A helical minibinder for phage tail assembly chaperone G

The starting design is a 77-residue minibinder that rests its first and third helices against a helical surface of phage tail assembly chaperone G from Eubacteriales.

Target sequence: MLDLDLINNKPIEIKINGKKVNVNQPIFILAKRVRNFEKQLATIKDEEEIYKEQTCILLEFLNNNSSNKKFTSDDIEKLSFGAIRALYNELVSSIVNISNDPN

Starting binder: NPEVRFLKFLIDNSMIFLNAIYKKVTNPYFSRELKETGDEFQSLKDAASDMDIDDAFEEYAEIQKKLQDLLDEIDAN

Modelled complex:
């Protein structure tokens, strides 16, 4: 039985600045923004604009949480490139895996 | 070199999305095409420091167009 209420219910647990945050599953509007960002990687040559858009995406992701936490751009800008990449990978994995990953 | 670093950043982000799709796809044609595209991104990333930077960005744009066309095909099916 397919239960749509259960499929996208599981929070994404993220540890940032030594604290655990329960981030909600990304909603459809954020998934579309990520897909558009991926298309912009092919056409945008302005480095600052690309960093700014990714920062906005990650803030939207983190600020949709059940842990009553609010993040700002400073919280993203202090992260290492490796941490930003891992956070973005977690978001993308969540978006792509919504329909058919039994594993 | 900041231009090479930015190119690698673009490649890394493109490959994150590509690899997430690759894990999901079951169609062997799309699987093979995604793997080949990912190999092209990796080859460019490995060579970027030794390339003319304008040529490297042009190659990136070509690989990205292949990826976008492939993703559009996958979405249509």
């Amino acid at each position: 039985m397919l239960d749509l209420d259960l499929i996208n219910n599981k929070p994404i647990e993220i540890k940032i600045n030594g604290k655990k945050v329960n981030v909600n599953q990304p909603i459809f509007i954020l998934a579309k923004r990520v897909r558009n960002f991926e298309k912009q990687l092919a056409t945008i040559k302005d480095e600052e604009e690309i960093y700014k858009e990714q920062t906005c995406i990650l803030l939207e992701f983190l600020n949709n949480n059940s842990s009553n936490k609010k993040f700002t751009s400073d919280d993203i800008e202090k992260l290492s490139f490796g941490a930003i990449r891992a956070l973005y990978n977690e978001l993308v994995s969540s978006i792509v895996n919504i329909s058919n990953d039994p594993n | 070199n900041p231009e090479v670093r930015f190119l690698k950043f673009l490649i890394d982000n493109s490959m994150i999305f590509l690899n997430a799709i690759y894990k999901k796809v079951t169609n062997p044609y799309f699987s093979r095409e995604l793997k080949e595209t990912g190999d092209e991104f990796q080859s460019l990333k490995d060579a970027a420091s030794d390339m003319d930077i304008d040529d490297a960005f042009e190659e990136y744009a070509e690989i990205q167009k292949k990826l976008q066309d492939l993703l559009d095909e996958i979405d249509a099916n």

Helix 1 makes most of the contacts, running from binder F6 and F9 beside target I50 to binder K24 beside target V96 and N100. Along the way, binder D12 forms a salt bridge with target R85. Helix 3 meets target L41 and A42. All structures, and all verdicts on binding, are computed rather than measured. Each step alters the parent, meaning the best binder up to that point.

1. Would Q64->H, replacing a helix 3 glutamine that touches target A42, likely compromise the binder's hold? Unlikely; the predicted hold is far tighter, and this variant becomes the parent. H64 hydrogen-bonds to the backbone of target E38 and lies against K39 and A42. Binder S14 gains a hydrogen bond to target E38, while binder Y60 trades its bond to the target L41 backbone for contact with A42. The compact ring probably supplies packing and a well-aimed polar group together.

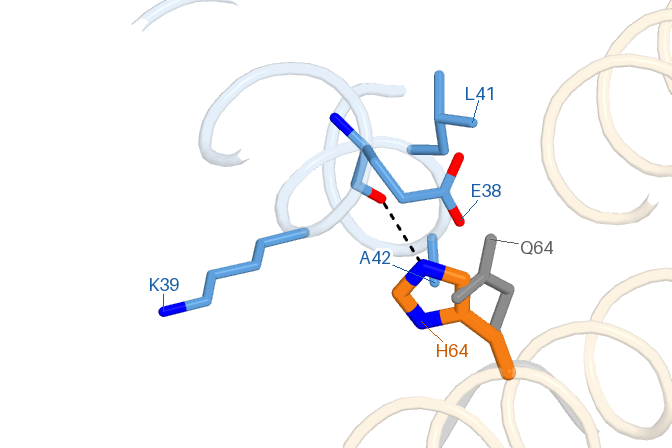
Q64->H is shown with the old side chain in gray, the new one in orange and target E38, K39, L41 and A42 in blue. Each close-up shows one of several predicted models, with close polar atoms joined by dashes; some don't hold up in repeat predictions, and the text doesn't count them.

2. In helix 1, L10 touches target L41, and I16 sits among target R85, Y88, N89 and V92. How does L10->M/I16->T fare against the parent? It is predicted to fare far worse. M10 shifts to target I50, and T16 hydrogen-bonds to target N89 but loses R85. Poorer nonpolar packing is a plausible cause, though the two effects cannot be separated.

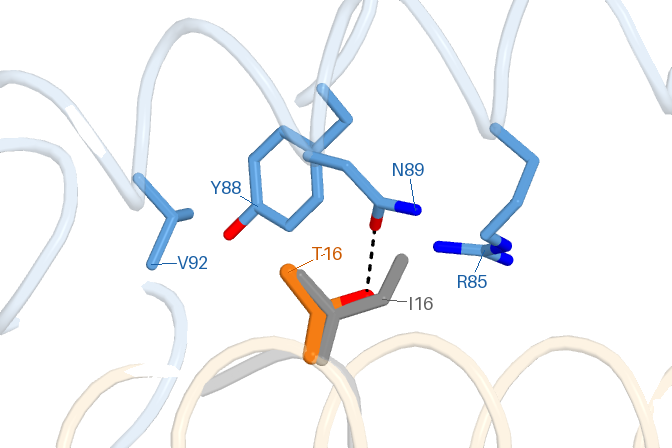
I16->T is shown with target R85, Y88, N89 and V92.

3. In helix 3, Y60 touches target L41 and A42, while Q68 hydrogen-bonds to target R35 and leans on K39. Would Y60->F/Q68->M be expected to raise or lower binding? Lower it, most likely. Both positions keep their packing partners, but the R35 bond disappears, as does the one from binder S14 to target E38. The pair seems to surrender polar contacts for nothing in return.

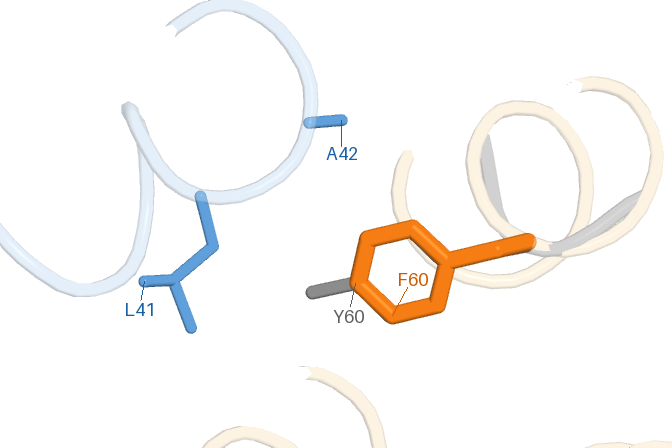
Y60->F is shown with target L41 and A42.

4. Binder S14 and H64 both hydrogen-bond to target E38, the histidine to its backbone. If we introduce S14->N/H64->N, should we expect improvement? No, expect a steep decline. The variant cannot be reliably placed on the target, so there are no new contacts to interpret. Disturbing both links to E38 may be responsible.

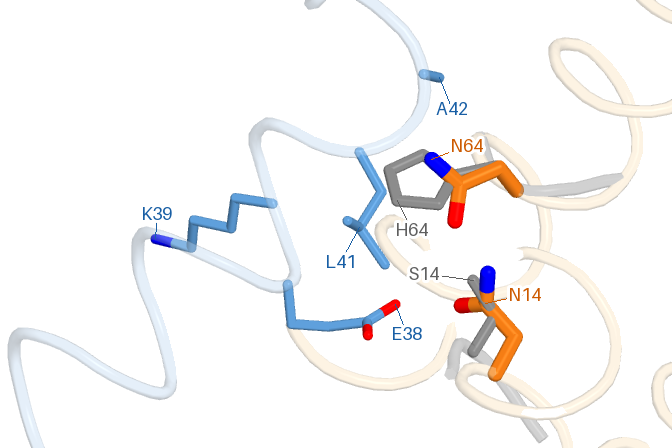
S14->N/H64->N is laid onto the parent's pose beside target E38, K39, L41 and A42.

5. Would F30->Y, at a helix 2 position with no lasting target contact, loosen the hold? Unlikely; the predicted hold is about the same, and the parent is kept. Y30 does not engage the target either, which probably explains why its hydroxyl matters so little.

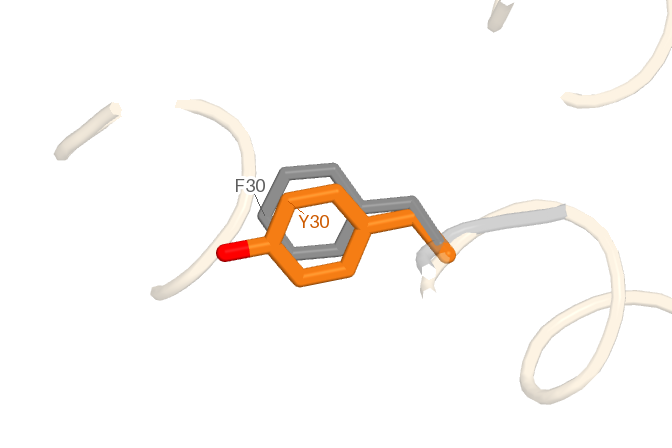
F30->Y is shown with no target residue near enough to draw.

6. How does H64->N fare on its own, replacing the ring that bonds to the target E38 backbone and touches K39 and A42? Far worse, by prediction. N64 retains only A42, and binder S14 loses its bond to target E38. A new salt bridge from binder D72 to target K39 does not compensate. Asparagine can donate a hydrogen bond but seems too short to make this one.

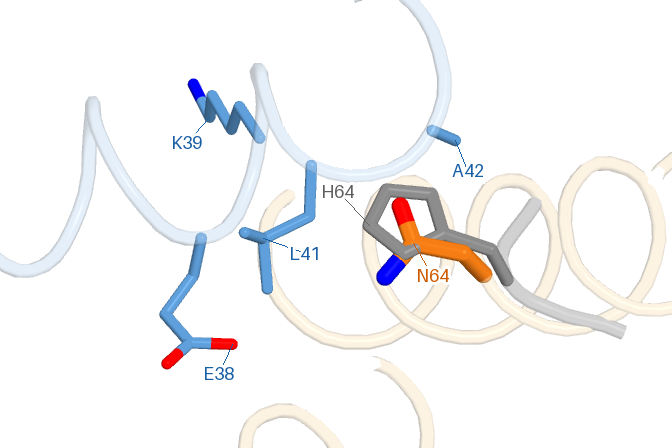
H64->N is shown with target E38, K39, L41 and A42.

7. R5 in helix 1 has no stable partner on the target, while binder Q68 bonds to target R35 and touches K39. Would R5->F/Q68->F be expected to raise or lower binding? Raise it, most likely, and both substitutions are carried forward. F5 meets target F81, and F68 lies across target E38 and K39. Binder D75 now forms a salt bridge with target R35, although binder S14 loses its hydrogen bond. Either ring may help by burying nonpolar surface, which even glutamate and lysine offer along their carbon stems.

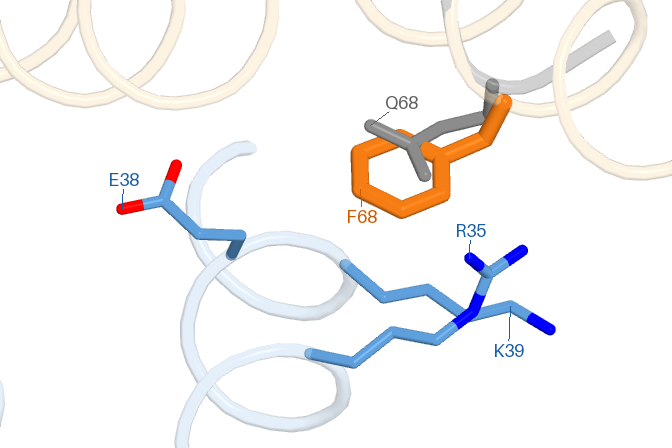
Q68->F is shown with target R35, E38 and K39.

8. Binder F6 touches target E47 and I50, and binder F68 covers target E38 and K39. Should we expect F6->H/F68->R to improve the binder? No, expect a decline. H6 hydrogen-bonds to target Y51 but leaves I50. R68 forms a salt bridge with target E38 yet brings its positive charge close to K39, and the bridge from binder D75 to target R35 is lost. Repulsion and reduced nonpolar contact could each contribute.

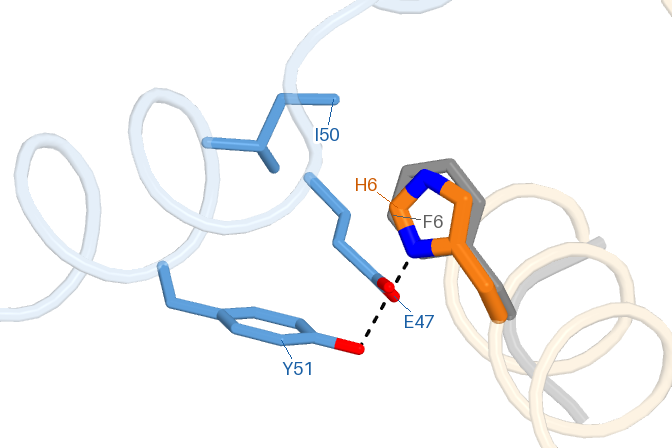
F6->H is shown with target E47, I50 and Y51.

9. Binder Y60 rests on target L41 and A42, and in this parent H64 bonds to the backbone of both target E38 and K39. Would Y60->F/H64->R compromise the hold? Yes, severely, according to the prediction. No trustworthy bound arrangement emerges. Arginine may be too long for the histidine's niche, but the missing tyrosine hydroxyl could also matter.

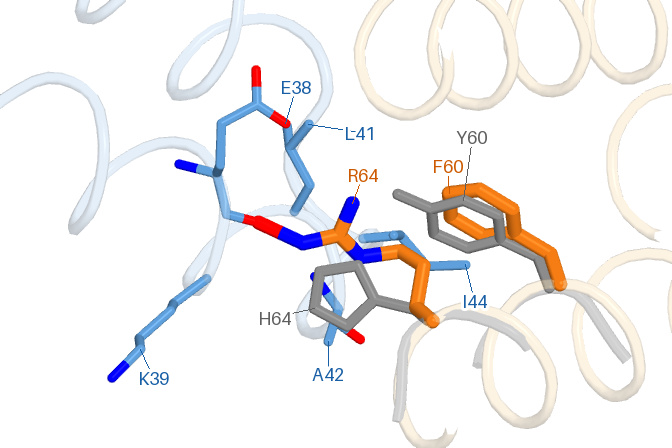
Y60->F/H64->R is shown with target E38, K39, L41, A42 and I44.

10. How does H64->Y fare, putting a different ring where histidine meets target E38, K39 and A42? It is predicted to fare far worse than the parent. Its position on the target is too uncertain to assign contacts. Aromatic character alone appears insufficient, perhaps because tyrosine is larger and lacks histidine's ring nitrogens.

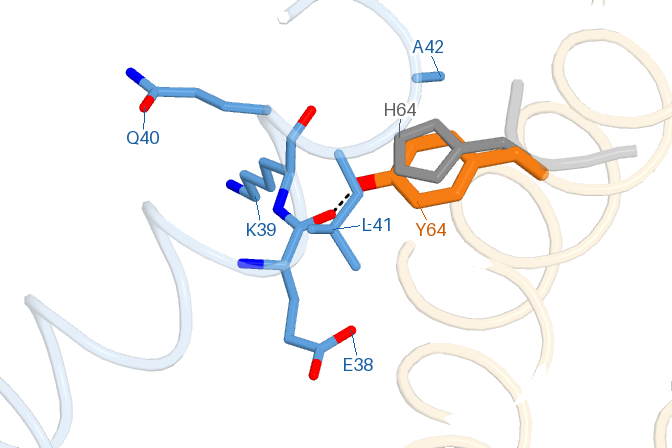
H64->Y is shown with target E38, K39, Q40, L41 and A42.

11. Would F68->M, removing the ring that spans target E38 and K39, be expected to raise or lower binding? Lower it, most likely. M68 touches only K39, and binder N13 loses contact with target L41, though binder S14 regains its bond to target E38. A broad, flat ring probably covers this patch better than a flexible chain.

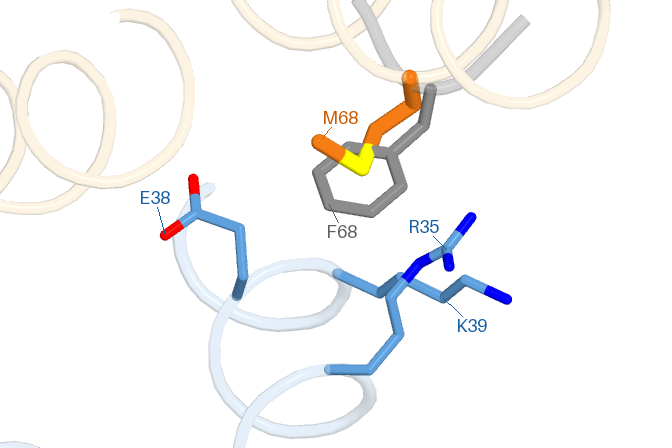
F68->M is shown with target R35, E38 and K39.

12. If H64->E replaces the histidine bonded to the backbone of target E38 and K39, should we expect improvement? No, expect a large decline. E64 still touches target A42, but the backbone bonds are gone and its negative charge sits near target E38. A carboxylate cannot donate a hydrogen bond to a backbone carbonyl, and repulsion probably adds to the cost.

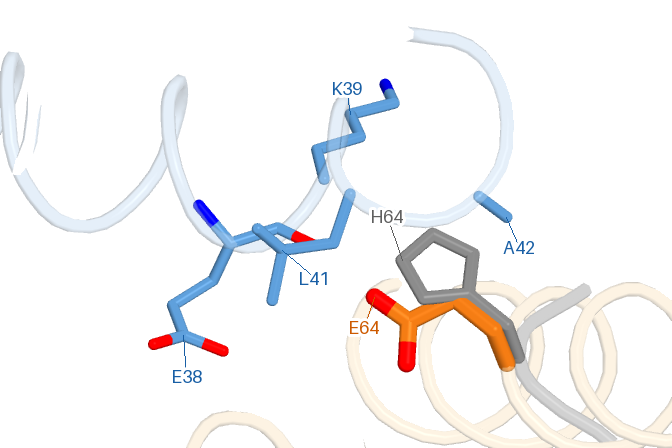
H64->E is shown with target E38, K39, L41 and A42.

13. Binder F5 and F9 touch target F81 and Y51, respectively. Would F5->L/F9->V weaken the hold? Yes, the predicted hold is far weaker. L5 has no persistent contact, V9 touches target F81 instead of Y51, and binder N13 loses its bond to target Q54. The smaller side chains probably cannot span this aromatic patch, though each one's share of the loss is unknown.

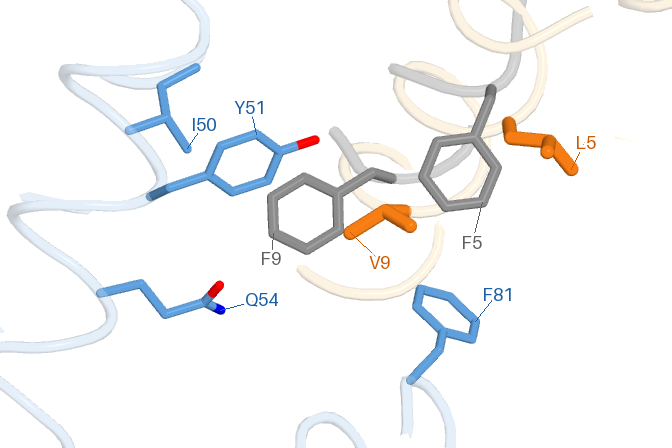
F5->L/F9->V is shown with target I50, Y51, Q54 and F81.

14. N13, midway along helix 1, touches target L41 and hydrogen-bonds to Q54. How does N13->L fare against the parent? It is predicted to fare better, and it becomes the new parent. L13 gives up the hydrogen bond and nestles among target F37, L41 and Y88. These largely nonpolar surroundings apparently suit leucine better than an amide of similar size.

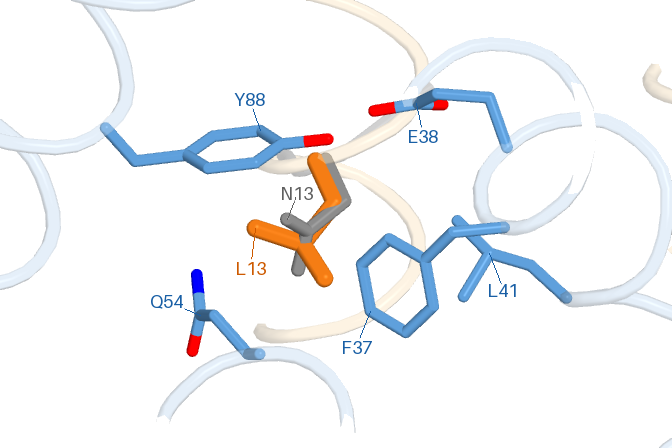
N13->L is shown with target F37, E38, L41, Q54 and Y88.

15. Would F9->Y, adding a hydroxyl to the ring that now touches target Y51 and F81, be expected to raise or lower binding? Neither; binding likely stays about level, and the parent stands. Y9 keeps both contacts and adds a hydrogen bond to target Q54. That bond may only repay the cost of taking the polar groups out of water.

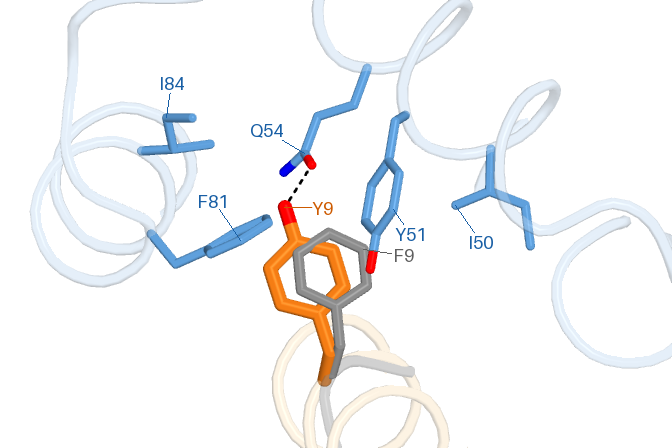
F9->Y is shown with target I50, Y51, Q54, F81 and I84.

16. With binder F9 against target Y51 and F81, and binder F68 against target E38 and K39, should we expect F9->Y/F68->V to help? No, expect a decline. Y9 again bonds to target Q54, while V68 reaches only target K39. Since F9->Y alone is about neutral, the lost ring at position 68 is the likelier cause.

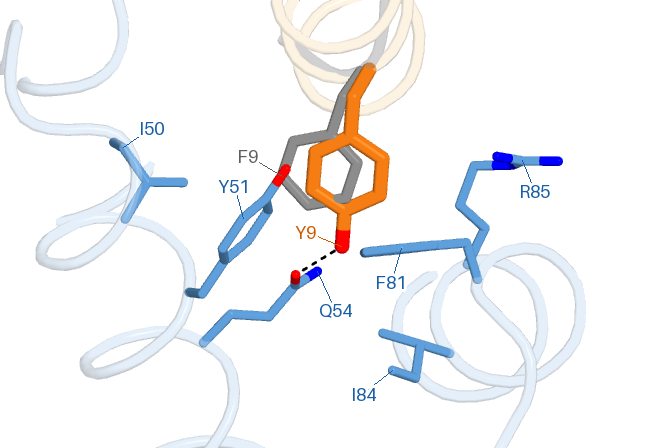
F9->Y is shown with target I50, Y51, Q54, F81, I84 and R85.

17. Would L71->R, replacing a helix 3 leucine that only grazes target R35, compromise the hold? Yes, a weaker hold is predicted. R71 finds no consistent partner, and binder H64 gains a bond to the target K39 backbone. These contacts do not explain the decline, though a positive charge near target R35 might be unfavorable.

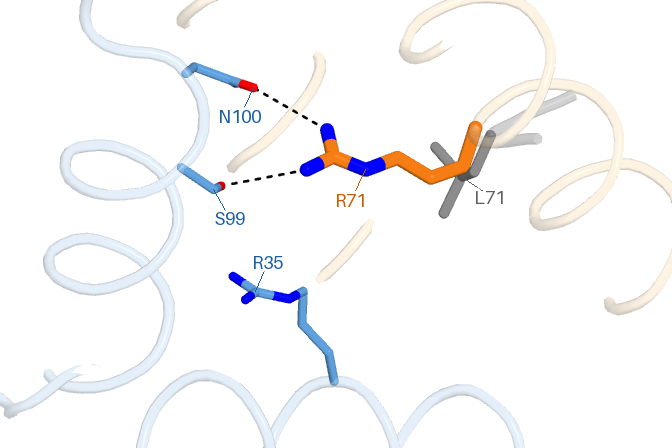
L71->R is shown with target R35, S99 and N100.

The best design overall comes from step 14 and carries R5->F/N13->L/Q64->H/Q68->F. It is predicted to bind far better than the start, and its interface is modelled with confidence.

Final binder: NPEVFFLKFLIDLSMIFLNAIYKKVTNPYFSRELKETGDEFQSLKDAASDMDIDDAFEEYAEIHKKLFDLLDEIDAN

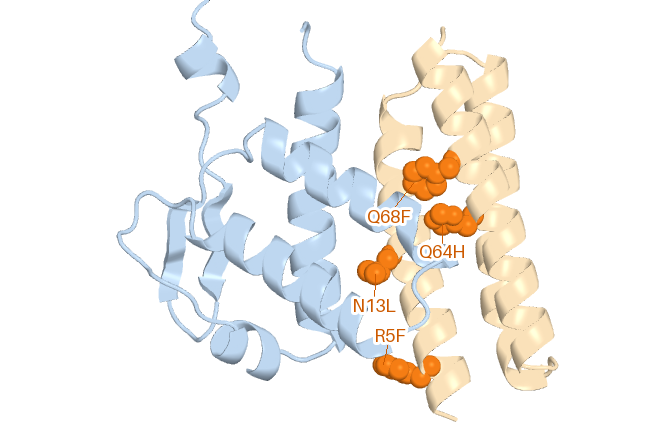
The final complex is shown with the target in pale blue, the binder in pale orange and the side chains that differ from the start as orange spheres.

What does this target want from a binder? Along helix 1, the predictions favor a broad nonpolar face: aromatic rings at 5, 6 and 9 against target I50, Y51 and F81, and leucine at 13 among target F37, L41 and Y88. They also favor keeping binder L10 and I16, although the evidence at 5, 6, 10 and 16, and for the size of 9, comes from paired substitutions. Binder F17, A20, K24 and Y60 extend the contact, and binder D12 and D75 form salt bridges with target R85 and R35, but none of these is varied alone.

On helix 3, the predictions strongly favor histidine at 64, bonded to the target E38 backbone, over glutamine, asparagine, tyrosine or glutamate. They prefer phenylalanine at 68, across target E38 and K39, and leucine over arginine at 71. They argue against shrinking the aromatic side chains, placing like charges beside target E38 or K39, and assuming that an extra hydrogen bond will improve binding.